# Side-chain changes in a minibinder against acylphosphatase

The target is an acylphosphatase from Lactobacillaceae.

Target sequence: MRTVALTVFGRVQGVGFRYATKIAADQCDVNGIVRNLLNGAVYIEASGASAKIAKFIGKIKQSPTPYGKVTRIDLVDLQPKHYTDFRITN

Starting binder, the first reference: GLTIEQSIAAWERLLESPRDFKRGWDFLDLASFSLMMLELQAKRVRLSAANRAAIERLQRRLKRLHKRLTREARREQRREQRREERGER

Co-folded model of the target and the binder:
């Protein structure tokens, strides 16, 4: 079980990124949250098996929406958190 | 669910509502995601020329809205910066 925080920079707000992130999370069987930050970034926490988390990070790096562009991700490993679903929290 | 034609019509009606553009970014997120899903659906079926043209119009409208909201955000940032420089709140 691995929990990560991603802060995603680029053209990532106003392009469907949060909704596409939830689809990617559900496809990878990871749980957590996604929200917009005031600085224009998107913040994600994701929890799941290490291989599933790695797959999920790969999808985010390539932008899960064709209208977005990811220019940088700050990744931090967190202490394990229990999430029962993946939610958009704003 | 909806057919491609029904989805296009629903989005055309929704984008005609000017009130949805006042706070912008959340609406634009949802609209952009919905257009992505519509485009994925369209790849699985043969599109009429009319449906292809309608999807392209929706794409252009969303791009224009994103551009407008970006300009408005930059104008608001400049107004806040000028207020801070004068000691205003």
């Amino acid at each position: 079980m691995r929990t990560v925080a991603l802060t995603v920079f680029g053209r990532v707000q106003g392009v469907g990124f949060r909704y596409a992130t939830k689809i990617a999370a559900d496809q990878c069987d990871v749980n957590g949250i996604v929200r917009n930050l005031l600085n224009g970034a998107v913040y994600i926490e994701a929890s799941g098996a290490s291989a599933k988390i790695a797959k999920f990070i790969g999808k985010i790096k390539q932008s899960p929406t064709p209208y977005g562009k990811v220019t940088r991700i700050d990744l931090v490993d967190l202490q394990p958190k229990h999430y029962t679903d993946f939610r958009i929290t704003n | 669910g909806l057919t491609i034609e029904q989805s296009i019509a629903a989005w055309e009606r929704l984008l005609e509502s000017p009130r949805d553009f006042k706070r912008g970014w959340d609406f634009l997120d949802l609209a952009s995601f919905s257009l992505m899903m519509l485009e994925l659906q369209a790849k699985r079926v043969r599109l009429s020329a009319a449906n292809r043209a309608a999807i392209e119009r929706l794409q252009r409208r969303l791009k224009r809205l994103h551009k407008r909201l970006t300009r408005e955000a930059r104008r608001e940032q400049r107004r806040e910066q000028r207020r801070e420089e004068r000691g205003e709140r």

All structures and binding effects described here are computational predictions, not measurements.

## Step 1

The binder changes F to Y at position 33 and M to V at 36. In its second helix, F33 touches target Y19, A20 and I23, and M36 touches target T65, P66 and Y67. Predicted affinity turns out lower, and the reference stays. The variant cannot be placed reliably; an added hydroxyl or a shorter side chain may suit these largely nonpolar patches poorly.

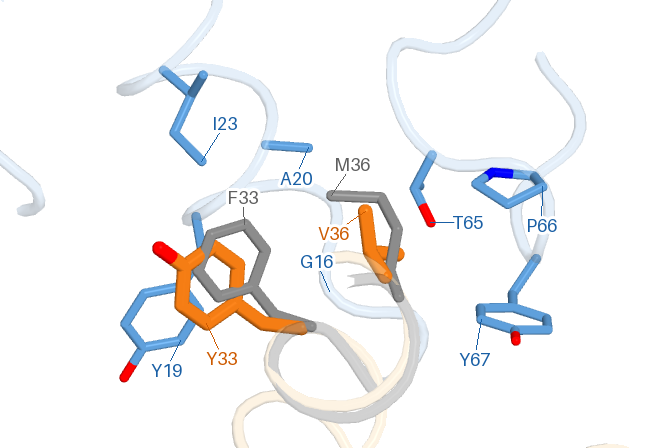
Changes F33Y and M36V near target Y19, I23 and P66, with old side chains gray, new ones orange and target residues blue. Dashes in these pictures mark polar contacts in a single prediction; the text follows the consensus of the predictions, so the two can differ.

## Step 2

The changes are D to R at position 29, F to E at 33 and L to I at 35. D29 forms a salt bridge with target R18 and hydrogen-bonds to the V15 and G16 backbone; F33 meets the Y19 patch, and L35 touches target Y67. The combination appears to impair modelled binding and is dropped. Its placement is uncertain, but arginine would replace attraction to R18 with repulsion.

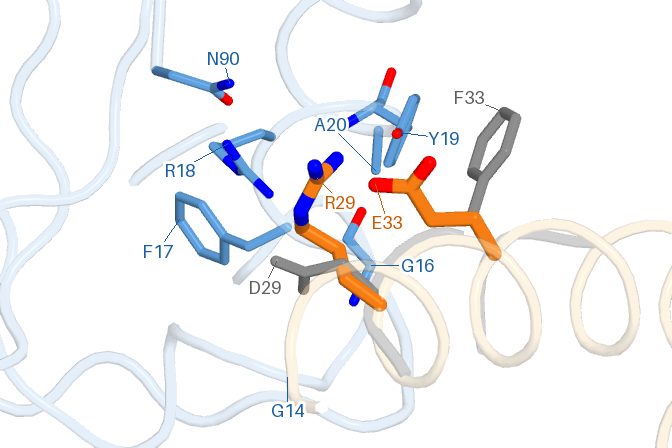
D29R and F33E overlaid on the reference pose, near target G16, R18 and Y19.

## Step 3

This step changes D to E at position 26, E to P at 39 and H to Y at 66. D26 pairs with target R18, E39 hydrogen-bonds to target Y67, and H66, in the third helix, touches target R11 and G14. Our model suggests that the set hinders recognition, so the reference stands. No dependable complex emerges. Proline cannot supply the E39 hydrogen bond and may distort the helix.

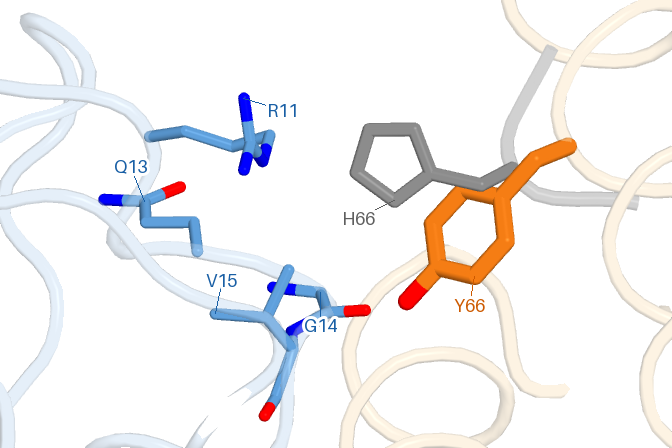
H66Y overlaid on the reference pose, near target R11, Q13 and G14.

## Step 4

The binder changes F to W at position 27, which has no lasting target contact, and M to W at 36, which touches target T65, P66 and Y67. Predicted affinity turns out higher, and this becomes the reference. W27 stays off the interface. W36 keeps the methionine's partners and adds target A20, while binder F33 loses A20 and L35 loses Y67. The broad indole plausibly covers this surface better, though neither change is isolated.

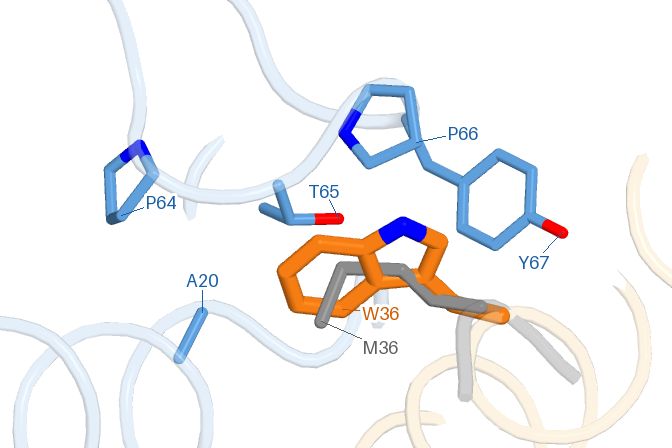
M36W with target A20 and P64 through Y67.

## Step 5

The changes are A to R at position 9, in the first helix, and K to D at 22, in a loop. Neither original residue engages the target consistently. The pair appears to improve modelled binding and is carried forward. The replacements also stay clear of the target, so contacts do not explain the gain.

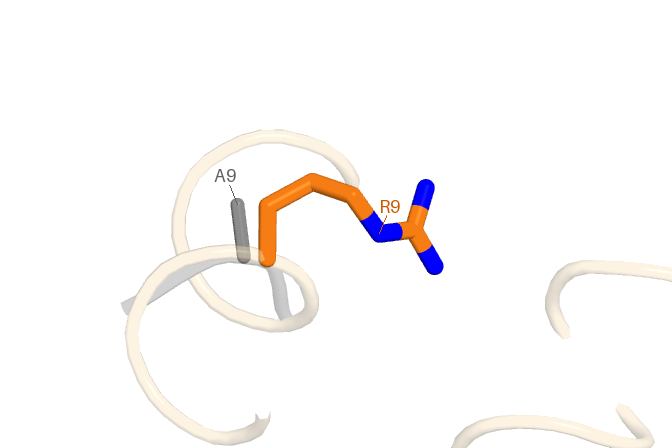
A9R, with no target residue close enough to draw.

## Step 6

This step changes D to F at position 26, the partner of target R18, and F to M at 33, which touches target Y19 and I23. Our model suggests that the pair greatly hinders recognition, and it is discarded. The binding geometry is unresolved. Losing the salt bridge, the rigid ring or both could be responsible.

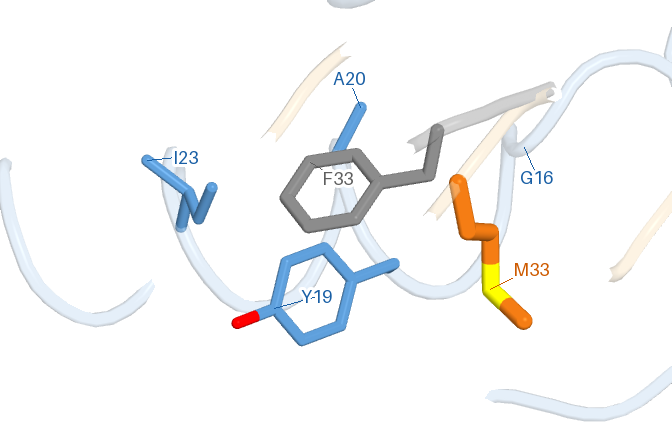
F33M near target Y19, A20 and I23.

## Step 7

The changes are D to E at position 26, F to L at 33 and H to E at 66. D26 pairs with target R18, and F33 meets target Y19 and I23. H66 touches target R11 and G14 and hydrogen-bonds to the Q13 backbone. Predicted affinity turns out far lower; the reference stays. With no reliable placement the cause is unclear, but retaining charge at 26 and hydrophobicity at 33 does not suffice here.

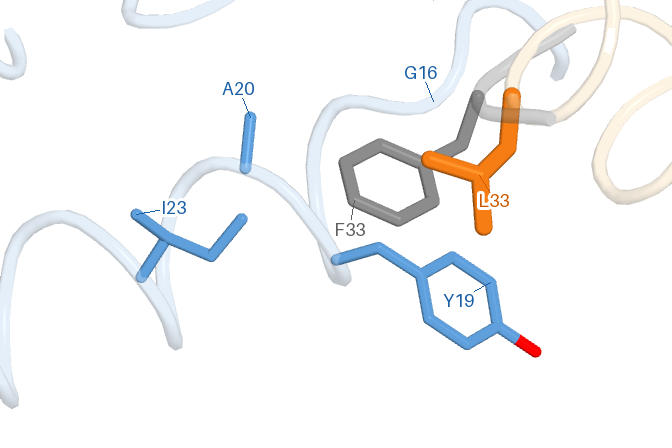
F33L overlaid on the reference pose, near target Y19, A20 and I23.

## Step 8

The only change is W to Y at position 11, a first-helix site without persistent target contact. It appears to improve modelled binding and enters the reference. Y11 also stays off the target, but binder Q77 gains hydrogen bonds to target Q13 and the L37 backbone. Binder H66 shifts its backbone hydrogen bond from Q13 to G14 and leaves R11, while D29 stops resting against G14. The smaller ring may act indirectly, letting the helices settle differently.

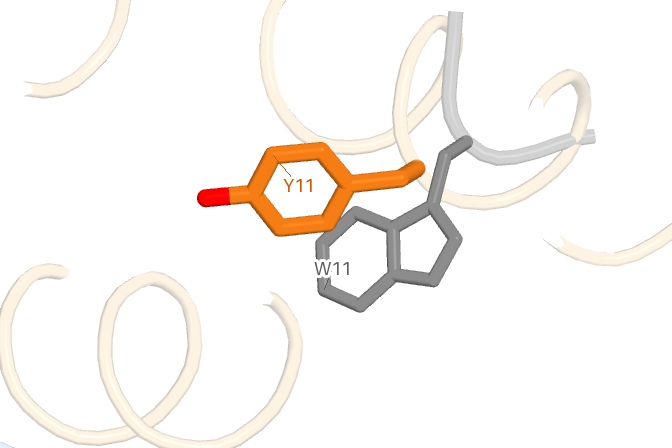
W11Y, with the old binder overlaid on the new pose and no target residue close enough to draw.

## Step 9

The binder changes E to R at positions 12 and 72, both without regular target contact, and Q to L at 81, which only grazes target L38 and N39. Our model suggests that the set enhances recognition, and it becomes the reference. The arginines remain off the interface, while L81 rests against L38. This hydrophobic pairing may help, although altered charge could also contribute.

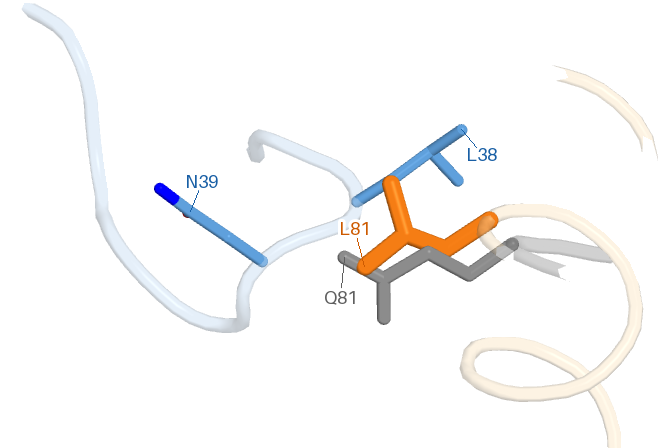
Q81L beside target L38 and N39.

## Step 10

This step changes G to M at position 1, the binder's N-terminus, which does not engage the target. Predicted affinity turns out essentially unchanged, and the reference keeps glycine. Methionine forms no lasting contact either, consistent with a neutral change.

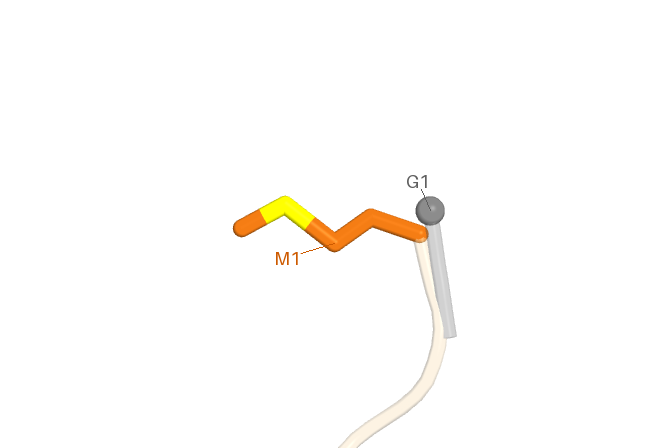
G1M, with no target residue close enough to draw.

## Step 11

The changes are F to L at position 33, H to M at 66 and Q to I at 77. F33 touches target Y19 and I23, and H66 hydrogen-bonds to the target G14 backbone. Q77 touches target L38 and hydrogen-bonds to Q13 and the L37 backbone. The set appears to impair modelled binding severely and is dropped. No trustworthy complex forms, perhaps because the ring at 33 and the hydrogen-bonding groups at 66 and 77 disappear together.

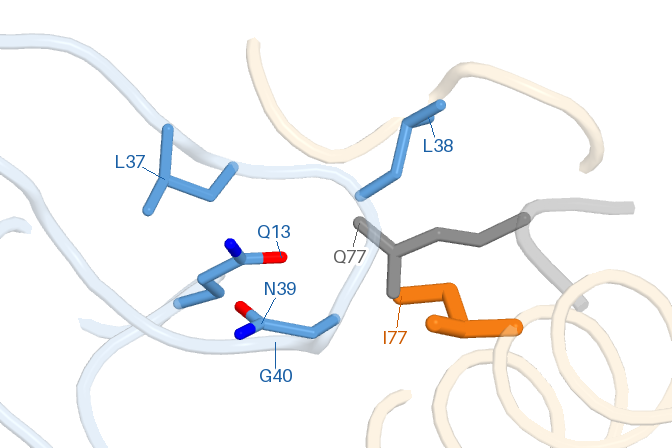
Q77I near target Q13, L37 and L38.

## Step 12

The binder changes L to M at position 28, against target G14, and L to P at 81, against target L38. Our model suggests that the pair hinders recognition, so the reference stands. M28 still meets G14, but P81 loses L38. Binder Q77 loses its hydrogen bonds, and H66 switches its bond to the Q13 backbone while touching G14. Proline probably disturbs this end of the third helix.

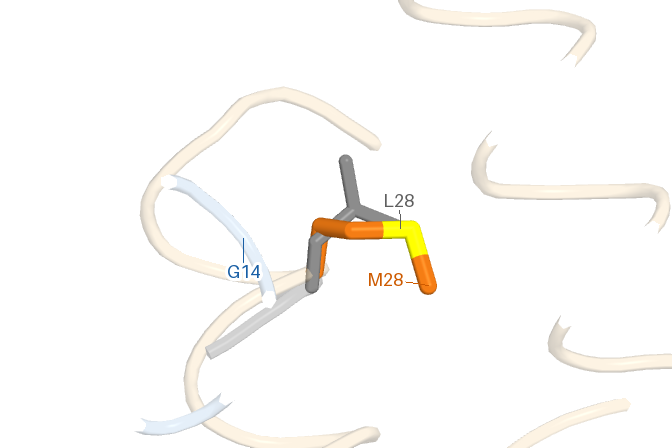
L28M beside target G14.

## Step 13

This step changes S to I at position 32 and E to Q at 39. S32 touches target V15 and hydrogen-bonds to the G14 backbone; E39 hydrogen-bonds to target Y67. Predicted affinity turns out lower, and neither change is kept. I32 meets V15 and Y67 without the G14 bond, and Q39 still bonds to Y67. Binder D29 gains a hydrogen bond to the R18 backbone, but the W36 backbone loses one to Y67. Branching at 32 or lost charge at 39 may be the cost.

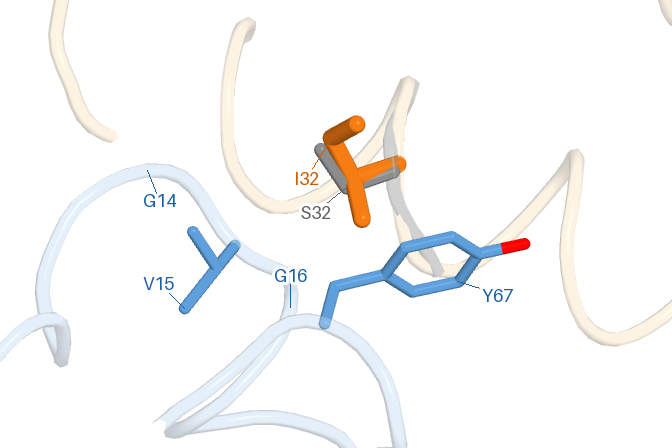
S32I near target G14, V15 and Y67.

## Step 14

The changes are D to Q at position 26, which pairs with target R18, and Q to F at 77, which engages target Q13, L37 and L38. The pair appears to impair modelled binding severely and is discarded. The variant has no well-defined placement, plausibly because Q26 cannot form a salt bridge and the F77 ring cannot replace the amide's hydrogen bonds.

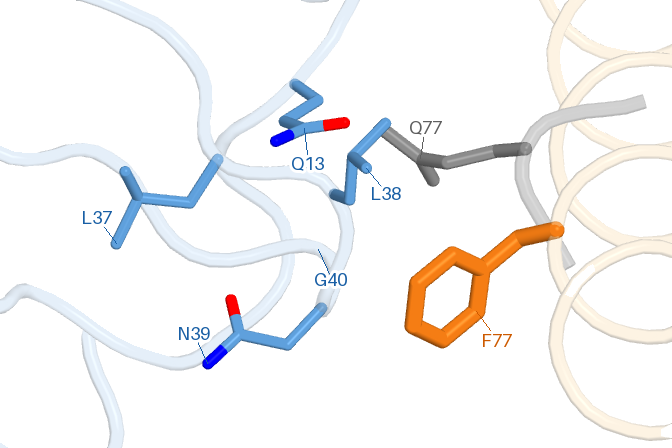
Q77F overlaid on the reference pose, near target Q13, L37 and L38.

## Step 15

The binder changes H to Y at position 66, which hydrogen-bonds to the target G14 backbone, and L to P at 81, which touches target L38. Our model suggests that this hinders recognition, and the reference stays. Y66 touches target R11 instead, and binder D29 regains contact with G14. Both P81 and Q77 lose their target contacts. Q77's hydrogen bonds also vanish in step 12, which points toward the shared proline.

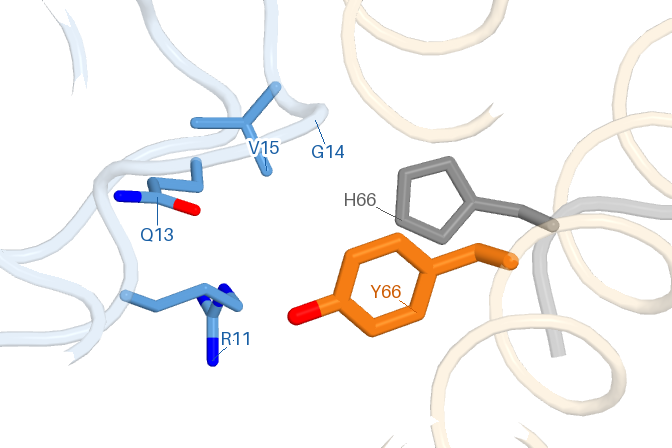
H66Y near target R11, Q13 and G14.

## Step 16

This step changes F to D at position 33, L to I at 81 and E to N at 84. F33 meets target Y19 and I23, while L81 and E84 touch target L38. Predicted affinity turns out far lower, and the set is dropped. The complex is unresolved; placing a carboxylate against the hydrophobic Y19 patch is a likely liability.

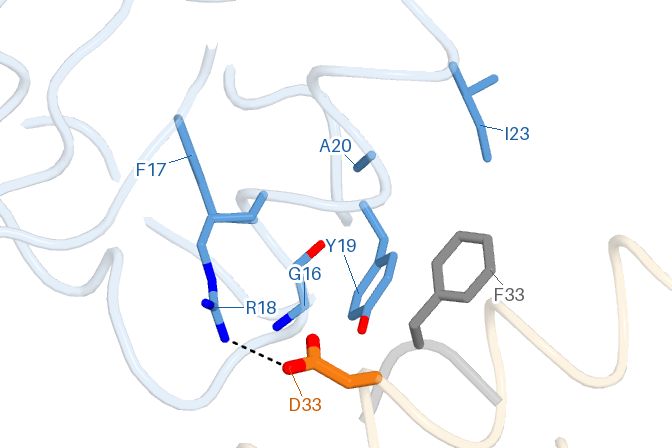
F33D near target Y19, A20 and I23.

## Step 17

The changes are W to F at position 25, against target Q13 and G14, and S to M at 32, which touches target V15 and hydrogen-bonds to the G14 backbone. The pair appears to improve modelled binding and becomes the reference. F25 keeps the tryptophan's partners, and its backbone hydrogen-bonds to target R18. M32 meets V15 and Y67 without the G14 bond, and binder L81 loses L38. Isoleucine reaches the same partners in step 13, so any benefit may come from methionine's flexibility or from F25.

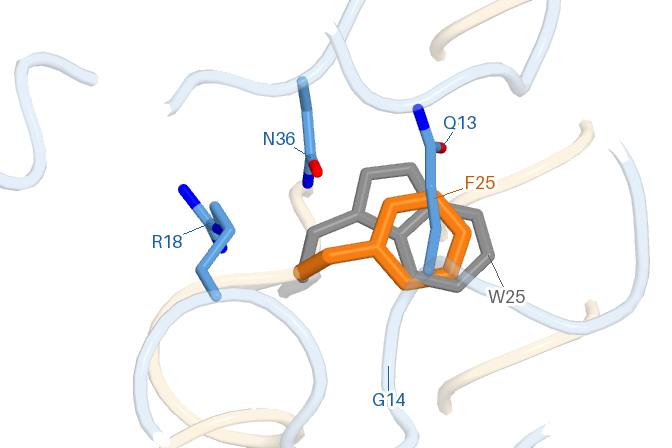
W25F near target Q13, G14 and R18.

## Final design

The step 17 design is the best overall, with far stronger predicted binding than the start and a confidently modelled interface. It carries changes from steps 4, 5, 8, 9 and 17.

Final sequence: GLTIEQSIRAYRRLLESPRDFDRGFDWLDLAMFSLWMLELQAKRVRLSAANRAAIERLQRRLKRLHKRLTRRARREQRRELRREERGER

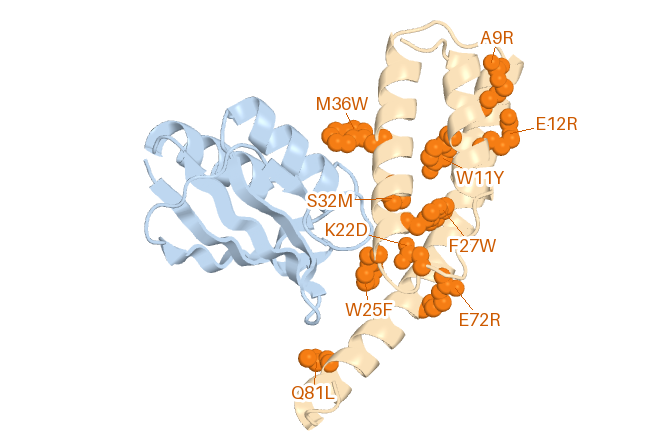
The final complex, with the target pale blue, the binder pale orange and side chains that differ from the start as orange spheres.

## What the predictions favor

The binder's second helix carries most of the interface. The predictions favor aspartates at 26 and 29, both pairing with target R18, with D29 also hydrogen-bonding to the backbone of G14, V15, G16 and R18. Hydrophobic side chains surround them: F25 and L28 at target G14, L30 at Y19, flexible M32 between V15 and Y67, F33 against Y19, A20 and I23, and broad W36 across P64 through Y67.

Polar side chains complete the interface. Binder E39 hydrogen-bonds to target Y67, H66 to the G14 backbone, and Q77 to Q13 and the L37 backbone, while Q77 and E80 touch L38. Positions off the interface also matter, as Y11 shows.

The predictions disfavor helical prolines, a positive charge at 29, and replacement of D26, F33, H66 or Q77, even by similar residues. Each of these is tested only alongside other changes, so its individual cost remains an inference.